Substitutions in a nanobody against a Companilactobacillus DUF3642 protein

The target is a DUF3642 domain-containing protein from Companilactobacillus.

Target sequence: MKIAVQLDSDRNILFVNDTSEDGAKSQVKLFSDKGWTLVESDPAFSIDQKYLWTVRESDGKLVHIATNLTPDEESQKSNTELTNLVIDQETDIEQIKQSITELTNNQLKNNTSEISDKQEETK

Starting nanobody, numbered sequentially along the chain: QVQLQESGGGLVQPGGSLRLSCAASGSGWIIYQAGWYRQDPGKGRELVALINDRGITMYAGSVKGRFTISRDNAKNTVYLEMSSLKPEDTAVYYCNAHLSDPRGSSGSFWGQGTQVTVSS

A model of the two together, with the target as the first chain:
Amino acid sequence: MKIAVQLDSDRNILFVNDTSEDGAKSQVKLFSDKGWTLVESDPAFSIDQKYLWTVRESDGKLVHIATNLTPDEESQKSNTELTNLVIDQETDIEQIKQSITELTNNQLKNNTSEISDKQEETK
Amino acid sequence: QVQLQESGGGLVQPGGSLRLSCAASGSGWIIYQAGWYRQDPGKGRELVALINDRGITMYAGSVKGRFTISRDNAKNTVYLEMSSLKPEDTAVYYCNAHLSDPRGSSGSFWGQGTQVTVSS
């Protein structure tokens, strides 16, 4: 669903025309020199929280000011960061397992040598 | 459900004045944006004026200097004061408002329209 928003010079949203898609298109056509632009609406957008949102210059999408991302993009980024953390943790766990195996093998080797030395002494 | 009640339309001679009102039913609503639109026969609805929650206003060029939009938050009412009316201002005028309810409901609402006729 396309809507129209009016941006001020700092790109804050001042007004919204969500009356209809045709109404939004007409608004932008007639008032583009007054800072009106057409955007795809976001299900999380509401006018009472418009101060948290802006229009991204690169692709014209309605985004949160704090992240420059849509809510869906924020969720995808968070999921990716969690996945990378899990991969990093799995890598660390494998390195710890390998170190434990090396330490265990070294102790078994040392213990075998001690047993052999003790057997030679008692004879 | 909230309803917007428009009033103040009527027949007036050129150069005359009218004041339109748009009142939200019930209490506790907060108006974040409101506006007036008008519709000529056979055409779509045309923006006339907007006002937001900071009191910033916007007007169509054809009405700037003649019309004034205002709001009374205590009454949940939006006004359009029209002066120096011309026959070209003849239309059905519609109020649109974005409201929120403290109980969490919000939405955009339209009135049913009020006829303004400017004719000698």

All structures and effects on binding described here come from computer predictions, and none has been measured.

The first candidate is Q33F, in the nanobody's CDR1. Q33 rests against the target's F15 and I47 and hydrogen bonds to the backbone of V16. Predicted affinity decreases sharply, and the complex cannot be modelled with confidence. Phenylalanine is bulkier and cannot make that hydrogen bond, and either could be responsible. The starting design remains the parent.

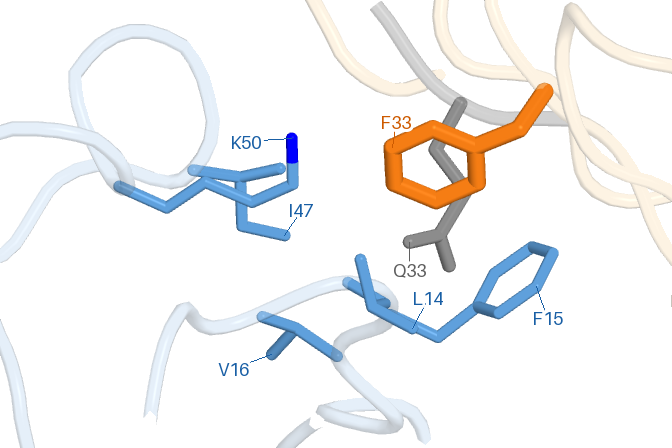
Q33F near target L14, F15, V16, I47 and K50, with the old side chain gray, the new one orange and target residues blue. Only one of the repeated predictions is pictured each time, with dashes for its possible hydrogen bonds; the discussion ignores those that don't recur across predictions.

Next door, Y32L replaces a tyrosine that lies against the target's D48. Predicted affinity is essentially unchanged. Leucine reaches both I47 and D48, so the aromatic ring seems dispensable, but the parent keeps Y32.

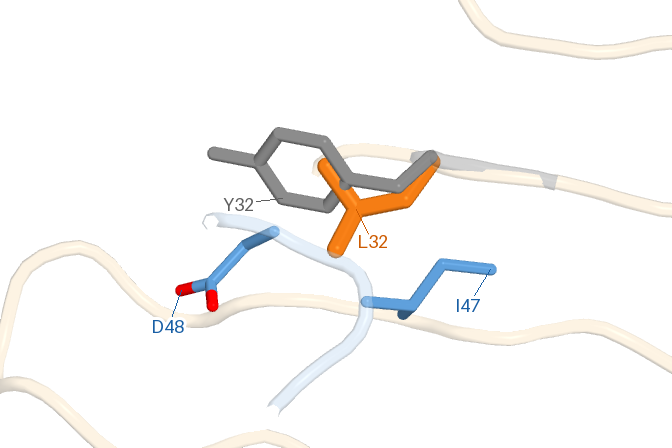
Y32L beside target I47 and D48.

D53S, in CDR2, replaces an aspartate that forms a salt bridge with the target's K50. This is a far poorer predicted binder, with no reliable placement on the target. Serine is short and neutral, which suggests that the charge pair helps anchor the nanobody.

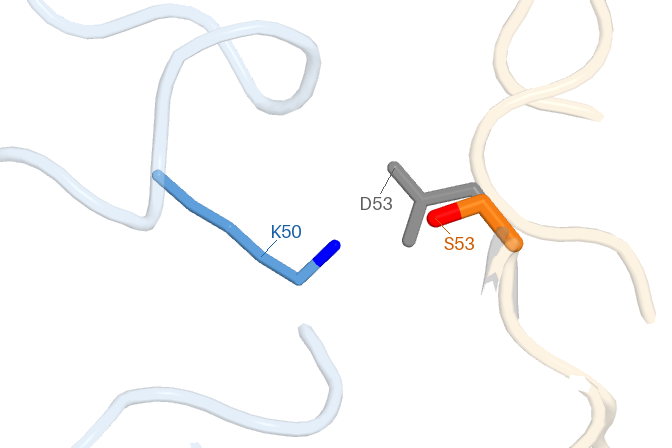
D53S with target K50.

S100A changes a CDR3 serine that has no consistent contact with the target. Predicted affinity increases. A100 now sits against the target's D48, while the binder's Q33 loses its contact with I47. A small side chain with no hydroxyl to desolvate may settle more easily here. This candidate becomes the parent.

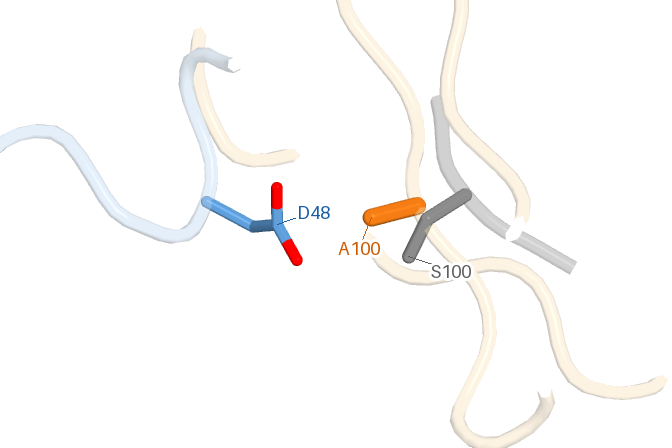
S100A next to target D48.

At the same position, A100E swaps the alanine touching the target's D48 for glutamate. The candidate is a poorer predicted binder. Although Q33 regains the target's I47, the new carboxylate lies close to that of D48, and repulsion is the likely cost. Alanine stays.

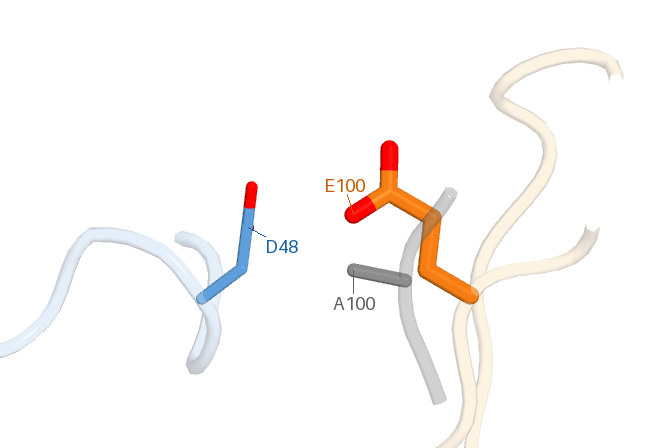
A100E next to target D48.

G107P alters a CDR3 glycine that makes no lasting target contact. Predicted affinity decreases. Proline makes none either, but the binder's A100 comes away from the target's D48 as Q33 returns to I47. Proline restricts the backbone, so it may reshape the loop unfavorably.

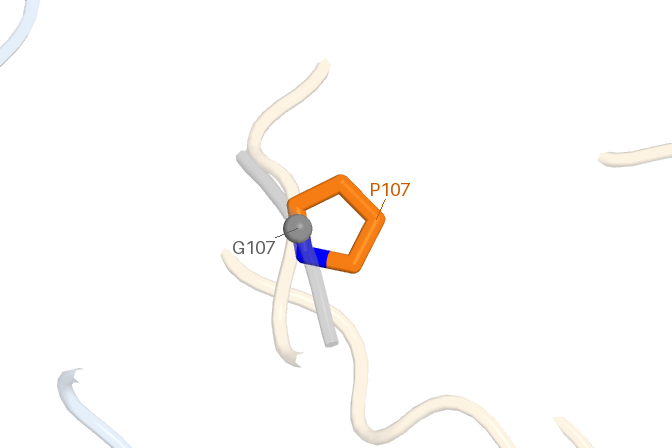
G107P, with no target residue near enough to draw.

Also in CDR3 is H98M. The histidine hydrogen bonds to the target's D18 and lies against both D18 and I47. The result is a better predicted binder. Methionine keeps both packing contacts and adds the target's V16, while the binder's S108 picks up a hydrogen bond to D18. A flexible, nonpolar chain probably suits the surface between V16 and I47 better than a polar ring. The parent now carries S100A and H98M.

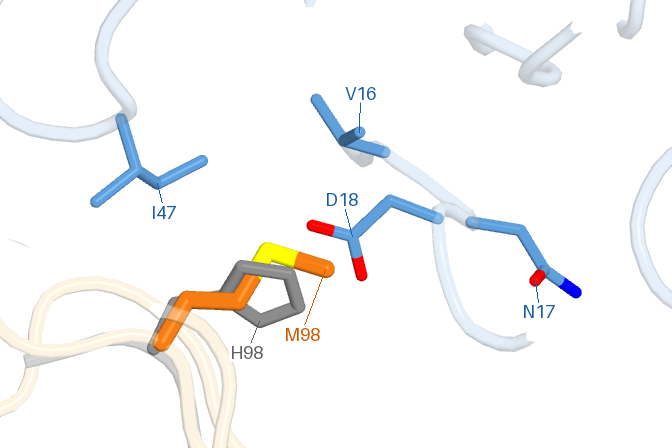
H98M among target V16, N17, D18 and I47.

N96Y replaces a CDR3 asparagine that only grazes the target's T19. Predicted affinity increases. Tyrosine lies against the target's D18 and T19 and hydrogen bonds to both the side chain and the backbone of D18. Elsewhere, the binder's framework L47 gains contact with the target's F31. The longer residue appears to bridge a gap, supplying both a ring for packing and a polar tip. N96Y is carried forward in the new parent.

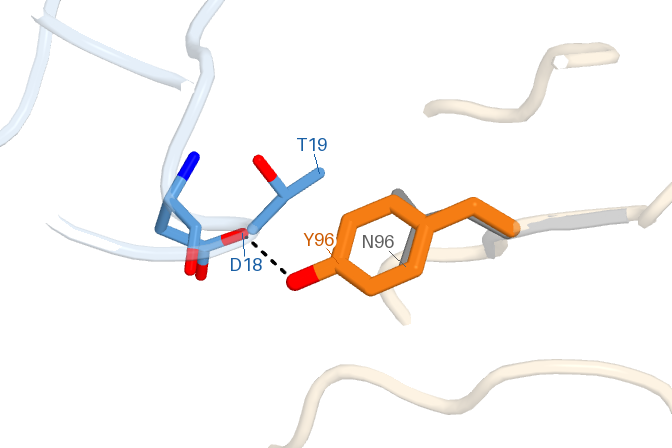
N96Y with target D18 and T19.

Y59V, in CDR2, changes a tyrosine that just brushes the target's F31. The candidate is a comparable predicted binder. Valine has no regular target contact, so this peripheral position probably contributes little. The parent is retained.

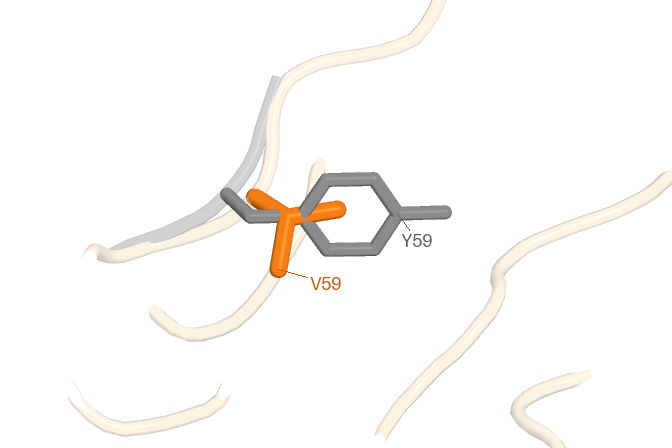
Y59V, with no target residue within drawing range.

L50F enlarges a CDR2 leucine that nestles against the target's F15 and W36. Predicted affinity decreases steeply. The nanobody shifts on the target, and F50 is left with only a glancing contact to the target's Q27. Another aromatic ring might look like a natural partner for F15 and W36, but it apparently does not fit the space that leucine fills.

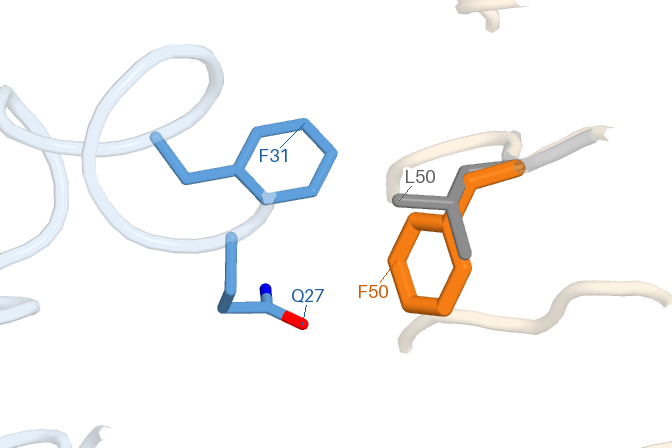
L50F with target Q27 and F31, the parent superimposed on the candidate's pose.

S108N changes the CDR3 serine that hydrogen bonds to the target's D18. It makes a much poorer predicted binder. Asparagine keeps a bond to D18 and adds contact with T19, but other interactions rearrange. The binder's Y37 loses T19, Y96 loses its bond to the D18 backbone, I56 moves from the target's F15 to L14, and M58 gains the target's K34. The larger side chain may crowd this corner and disturb packing farther away.

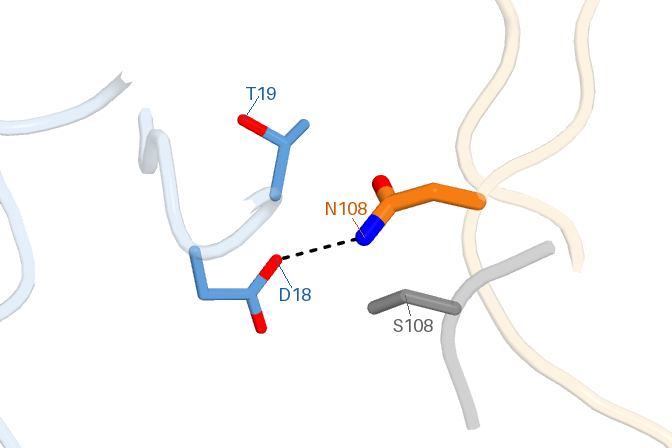
S108N beside target D18 and T19.

Q33N shortens the glutamine that contacts the target's F15 and I47 and bonds to the V16 backbone. Predicted affinity decreases greatly, and no trustworthy binding arrangement emerges. The amide is still there, but it is one methylene closer to the binder's backbone. Together with Q33F, this suggests that the site needs both glutamine's reach and its polar end.

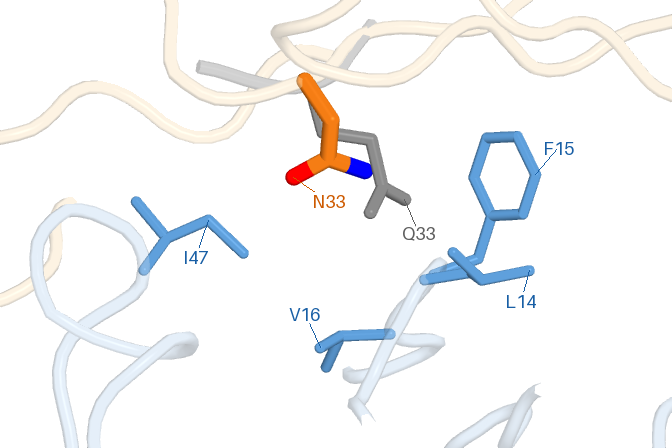
Q33N laid onto the parent's pose, with target L14, F15, V16 and I47.

S108G removes the serine side chain that bonds to the target's D18. Predicted affinity holds about level, although glycine has no persistent target contact and the binder's Y96 loses its bond to the D18 backbone. Neither bond therefore seems essential, and the trouble with S108N is more plausibly its size. The parent keeps serine.

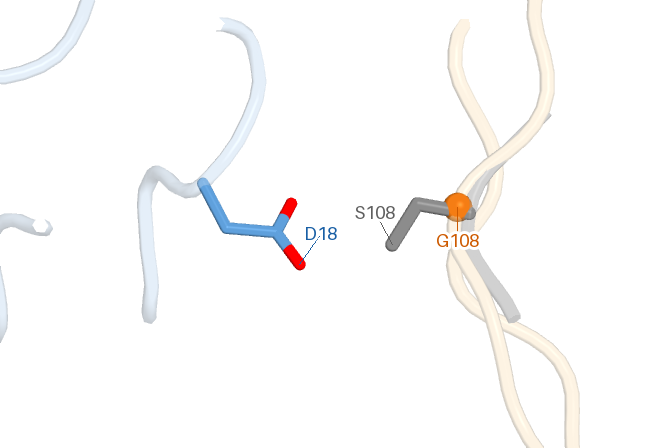
S108G near target D18.

S106Q lengthens a CDR3 serine that lightly touches the target's S46. This is a similar predicted binder to the parent. Glutamine leans on S46 and hydrogen bonds to the backbone of the target's F45 and I47, yet these new contacts bring no evident gain. They may only repay the cost of ordering and desolvating a flexible side chain. The substitution is not kept.

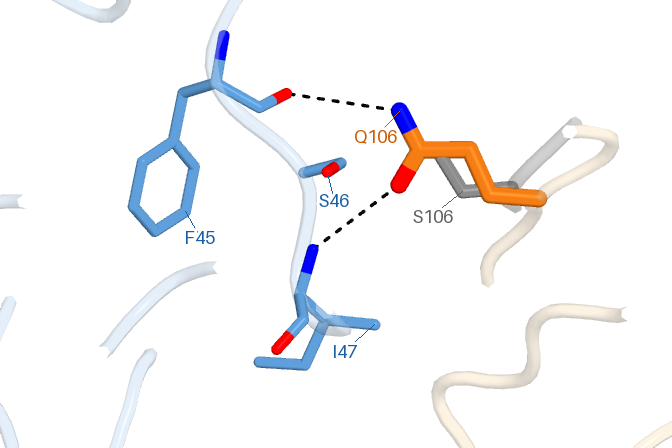
S106Q alongside target F45, S46 and I47.

Y32E puts an acid in place of the CDR1 tyrosine, which in the current parent touches the target's I47 and D48. Predicted affinity stays about the same, and glutamate keeps both contacts. The contacts alone do not explain why an acid near D48 is tolerated here and not at binder position 100. The parent is unchanged.

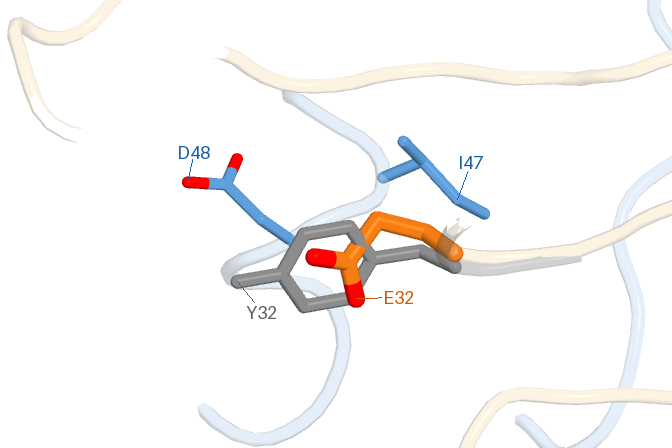
Y32E beside target I47 and D48.

The best design overall combines S100A, H98M and N96Y, all in CDR3. It is a far better predicted binder than the starting nanobody, and its interface is modelled with confidence.

Final sequence: QVQLQESGGGLVQPGGSLRLSCAASGSGWIIYQAGWYRQDPGKGRELVALINDRGITMYAGSVKGRFTISRDNAKNTVYLEMSSLKPEDTAVYYCYAMLADPRGSSGSFWGQGTQVTVSS

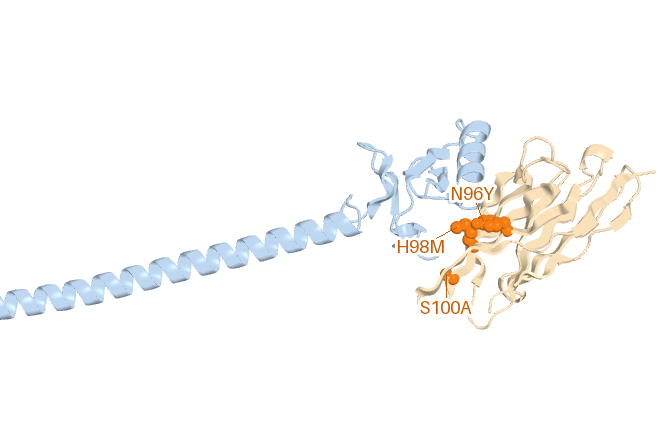
The final complex, with the target pale blue, the binder pale orange and the side chains that differ from the start as orange spheres.

The predictions favor a binder that covers the target's F15, F31 and W36 with mostly nonpolar side chains, here L47, L50, I56 and M58, and keeps leucine at position 50. Along the target's strand, the binder's Q33 bonds to the V16 backbone and N52 to the L14 backbone, while D53 supplies a negative charge for the target's K50. Of these, Q33, L50 and D53 are sensitive to every replacement tried, and the others are untested.

In CDR3, the predictions favor tyrosine at 96 against the target's D18 and T19, methionine at 98 across V16 and I47, and alanine at 100 beside D48. The binder's framework Y37 and W110 also contact T19. Positions 32, 59 and 106 tolerate the substitutions tried without a predicted gain. The things to avoid are changing the length or chemistry of Q33, neutralizing D53, adding bulk at 50 or 108, placing an acid at 100 and putting proline at 107.